Reshaping a nanobody against an ESX-1 secretion-associated protein

The site on this ESX-1 secretion-associated protein is a mostly helical surface where phenylalanine, methionine and valine lie among polar and charged side chains. A binder has to cover the greasy groups while leaving their polar neighbours with hydrogen-bond partners or access to water. All structures and binding outcomes here are computed, not measured.

Target sequence: MGTFDSLMRRADGLLDRACSTGFIGYAQSALTSAQRAFTTASDTYETVESQRLMSDARDLLTRMHRGADVTRWGLVR

Starting nanobody: QLQLVESGGGLVQAGGSMRLSCAASRNLSGDTMGWHRQAPGKQRELVAKIWEGLTYYADSVKGRFTISRDNTKNTVYLQMNSLKVEDTAVYYCAAIISSTGEQYWGQGTQVTVSS

Numbering runs sequentially along each chain, without an antibody scheme. The starting nanobody is the first running best, and changes carry forward only when they improve on it.

Step 1 pairs T32Y in CDR1 with W51E in CDR2, and is predicted to be harmful. Binder T32 and W51 both lie against target F38, with T32 also hydrogen bonding to target Q51. The variant cannot be placed reliably. Crowding at 32 or a charge beside nonpolar surface could be responsible, and both changes are dropped.

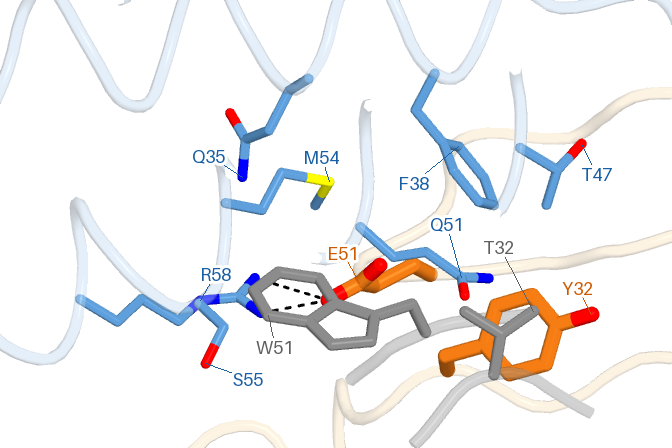
W51E and T32Y near target F38, Q51 and M54, with old side chains gray, new ones orange and target residues blue. These views use one predicted model apiece and draw its polar contacts as dashes; the text counts only contacts that most of the models share.

Step 2 makes W51F and, in CDR3, Q103T, which together are predicted to be very helpful. The smaller ring keeps target F38 and M54 but gives up Q51. Binder Q103 rested on target T44, whereas threonine only grazes T44 and V48. These contacts do not explain so large a gain, and neither change is isolated. This becomes the running best.

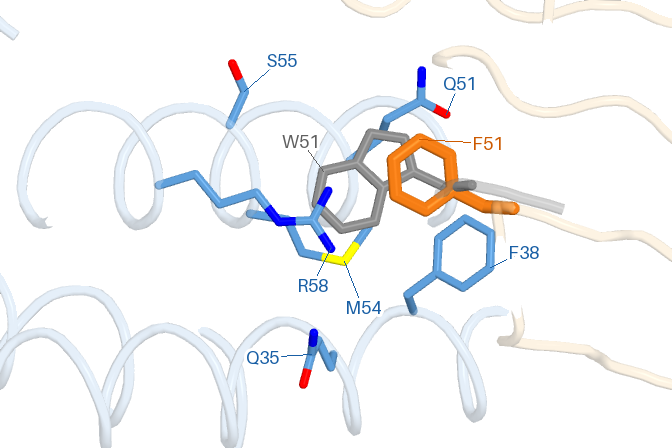
W51F beside target F38, Q51 and M54.

In step 3, F51W with the CDR3 change S98A is predicted to be harmless but brings no gain. Tryptophan adds target Q51 and R58 to its contacts, while alanine trades serine's hydrogen bond to Q51 for packing. Either ring seems acceptable at 51, unless the two changes offset each other. The running best stands.

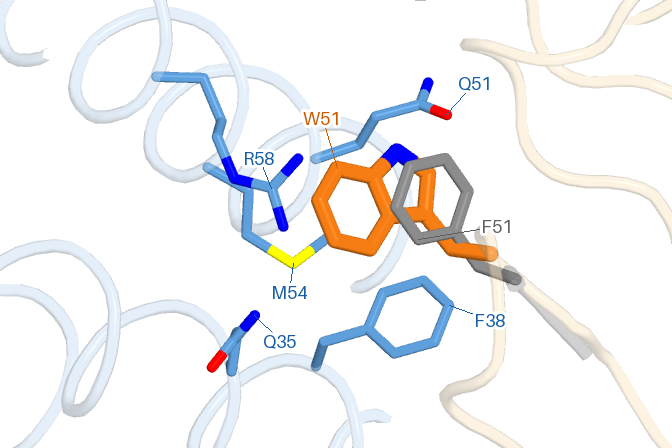
F51W among target F38, Q51, M54 and R58.

Step 4, L54F in CDR2, is predicted to be very harmful. Leucine fits against target Q35, F38 and T39, but with phenylalanine no dependable binding mode emerges. The rigid ring may be hard to accommodate in this setting, and leucine stays.

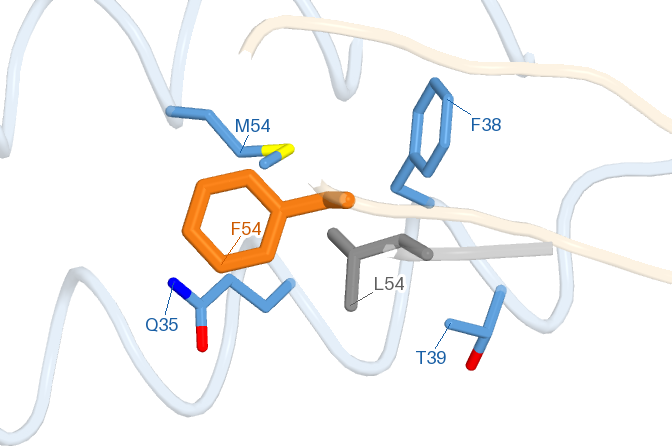
L54F near target Q35, F38 and T39.

Step 5 combines T32V with Y56S in CDR2, and the pair is predicted to be harmful. Valine meets target F38, T47 and Q51 but loses threonine's hydrogen bond to Q51. Serine bonds to the backbone of target T39, leaving the T40 to S42 stretch that tyrosine covered. Binder K49 and I96 also lose hydrogen bonds, so the cost may be spread across the interface. Neither change is kept.

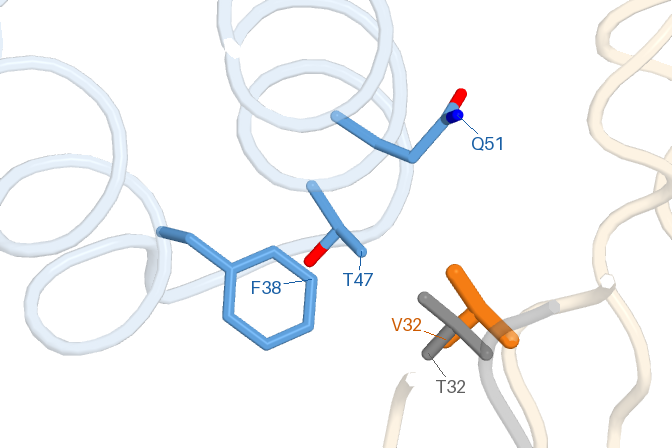
T32V beside target F38, T47 and Q51.

Y56L alone, in step 6, is predicted to be very harmful. Tyrosine lay along target T40, A41 and S42, and the leucine variant has no trustworthy placement. Hydrophobicity alone apparently cannot replace a broad ring with a polar tip, so tyrosine remains.

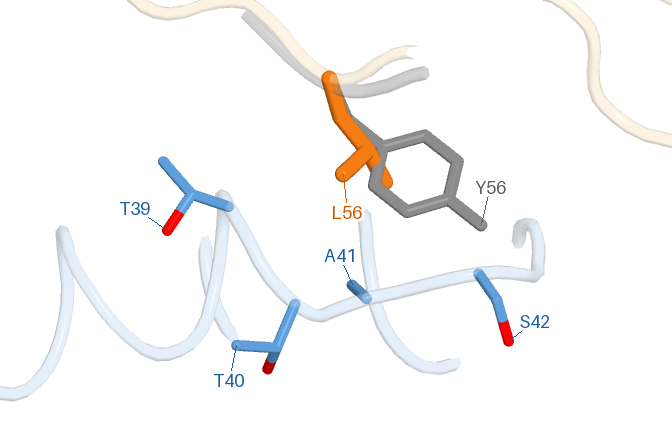
Y56L near target T39, T40, A41 and S42.

Step 7 brings L54I and the CDR3 change T100S, a combination predicted to be very harmful. Isoleucine keeps target Q35 and F38 but exchanges T39 for M54, while binder Y56 slips from target A41 and S42 toward T39. Position 100 only brushes target R52 either way. Branching nearer the backbone at 54 is thus the likelier cause, though unproven. Both are discarded.

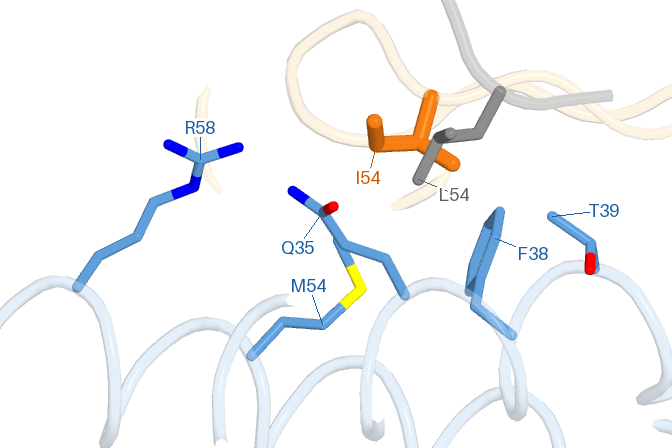
L54I among target Q35, F38, T39 and M54.

Step 8 introduces G101Y in CDR3 and is predicted to be helpful. Glycine scarcely reached target V48 and R52, whereas tyrosine lies against both and against Q51. The ring probably fills unused space over the valine and the carbon stems of the polar side chains. Y101 joins the running best.

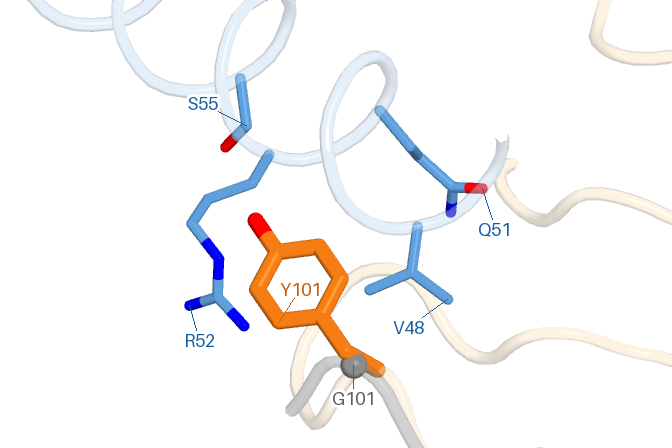
G101Y beside target V48, Q51 and R52.

Step 9 tries L54F with Y101 present, and it is predicted to be very harmful. Phenylalanine touches target Q35, F38 and T39 just as leucine does, so the contacts leave the loss unexplained. Leucine is retained.

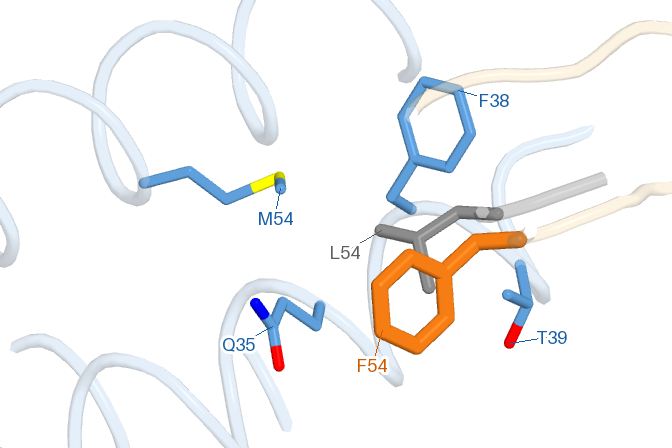
L54F with target Q35, F38, T39 and M54.

In step 10, Y56A is predicted to be harmful. Tyrosine's contacts with target A41 and S42 give way to a methyl group against T39. As with serine and leucine, the replacement may lack the reach to cover this edge of the site. The change is set aside.

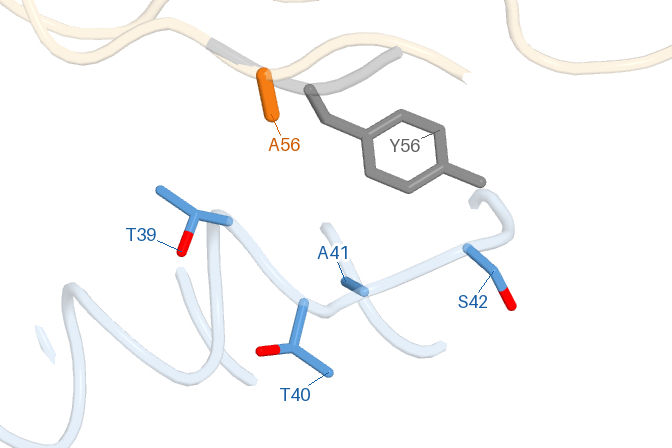
Y56A near target T39, A41 and S42.

Step 11 makes F51S, L54K and, in CDR3, I97T, a set predicted to be very harmful. Binder F51 and L54 both covered target F38, while I97 only skimmed target Q51. No credible complex results. Putting a hydroxyl and a charge around F38 plausibly removes its nonpolar cover, but the effects cannot be separated. None carries forward.

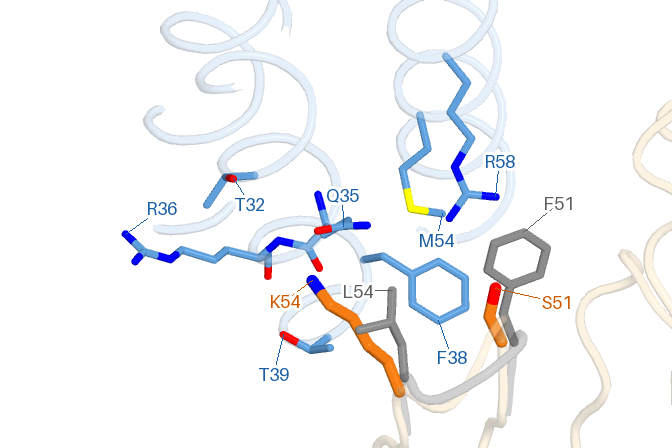
L54K and F51S near target Q35, F38 and M54, with the variant laid onto the earlier design's pose.

K49L in CDR2, step 12, is predicted to be very harmful. Lysine lays its carbon chain against target F38 and T47, and hydrogen bonds to T47 and the backbone of F38 and A41. Leucine's side chain cannot donate such bonds, which may be why the variant finds no reliable position. Lysine stays.

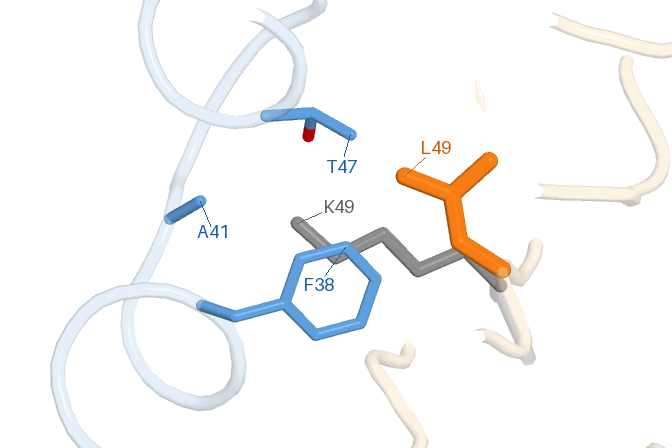
K49L near target F38, A41 and T47.

Step 13 joins L54F, S98A and T100I, and the trio is predicted to be helpful. The nanobody shifts on the target. F54 keeps leucine's partners and adds target M54. A98 gives up serine's bond to target Q51, rests on V48 and forms a backbone hydrogen bond with R52. Position 100 has no lasting contact before or after. Binder G30 gains a backbone bond to target Q51, while binder K49 and L46 lose target T47 and S42, respectively. The shift may make room for a ring that was unfavorable alone, but no single change can take the credit. All three enter the running best.

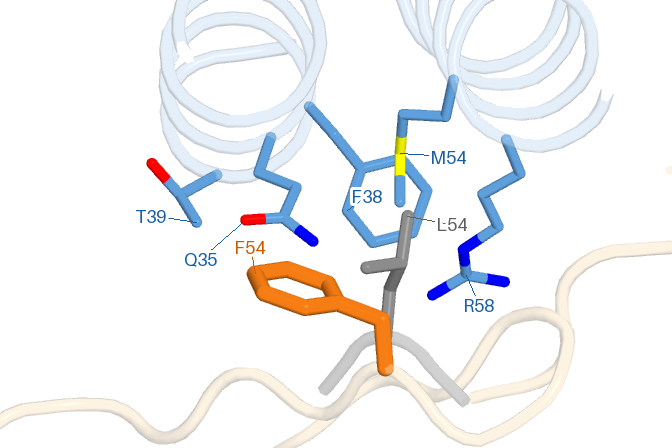
L54F near target Q35, F38, T39 and M54, with the old binder laid onto the new pose.

Step 14, I96G in CDR3, is predicted to be very harmful. Isoleucine sat against target T47, and the glycine variant's placement is uncertain. Lost packing and a looser loop are both plausible causes. Isoleucine is kept.

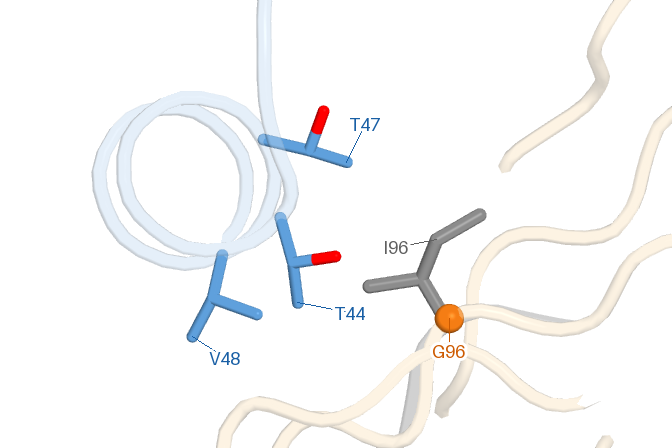
I96G near target T44, T47 and V48.

Together, F51W, A98S and Y101P in step 15 are predicted to be very harmful. Tryptophan adds target S55, and position 98 loses its backbone bond to target R52. Binder Y101 covered target Y45, V48 and R52 and hydrogen bonded to E49 and R52, but proline meets only T44. Binder F54 also leaves target F38. Losing the tyrosine looks costliest, although it is not tested alone. The running best is unchanged.

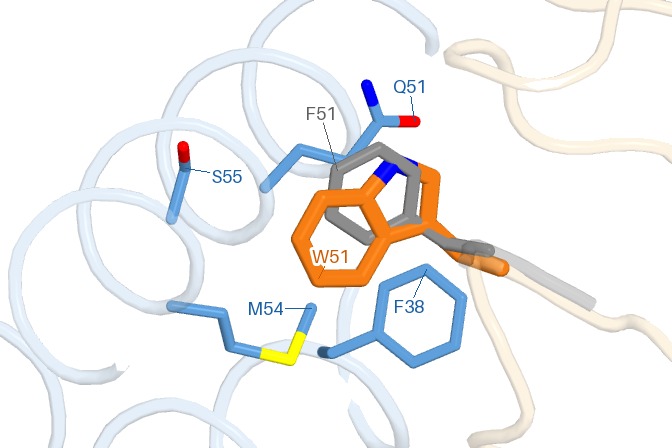
F51W among target F38, Q51, M54 and S55.

Step 16 makes F54S, which is predicted to be very harmful. Serine hydrogen bonds to target Q35 and R58 in place of the ring's packing across Q35, F38, T39 and M54. Bonds that water could also supply probably do not repay the lost nonpolar contact, and the change is dropped.

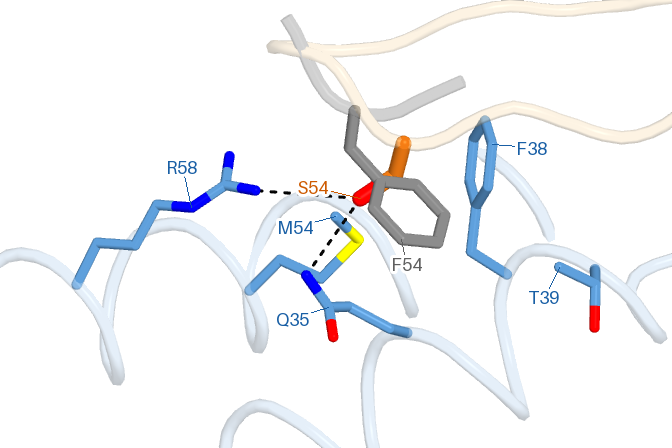
F54S near target Q35, F38, M54 and R58.

The overall best comes from step 13 and carries W51F, L54F, S98A, T100I, G101Y and Q103T. Its interface is modelled with confidence, and it is predicted to bind far better than the start.

Final sequence: QLQLVESGGGLVQAGGSMRLSCAASRNLSGDTMGWHRQAPGKQRELVAKIFEGFTYYADSVKGRFTISRDNTKNTVYLQMNSLKVEDTAVYYCAAIIASIYETYWGQGTQVTVSS

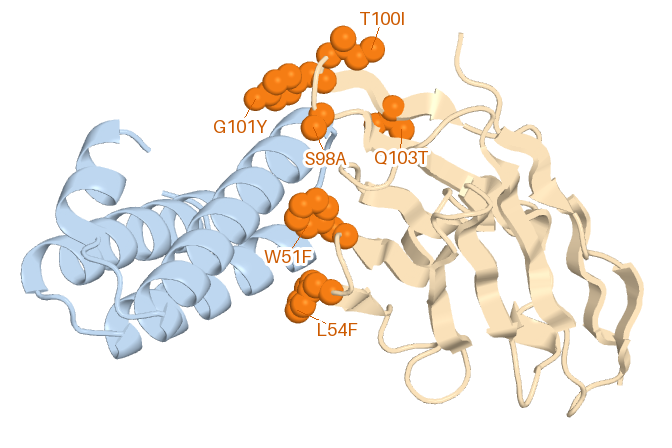
The final complex, with the target pale blue, the binder pale orange and side chains that differ from the start as orange spheres.

The predictions favor nonpolar cover over target F38 and M54, supplied by an aromatic at binder 51 and a well-fitted hydrophobe at 54. Leucine suits the original pose, and phenylalanine is favored only alongside A98 and I100. They also favor lysine at 49 to bond with the target backbone, tyrosine at 56, isoleucine at 96 against target T47, and tyrosine at 101 over target V48 and R52. Binder T32, E52 and T103 provide polar links to target Q51, R58 and T44, respectively, though their separate worth is untested. The predictions argue against polar or charged side chains at 51 and 54, smaller ones at 56 and 96, and giving up the amine at 49.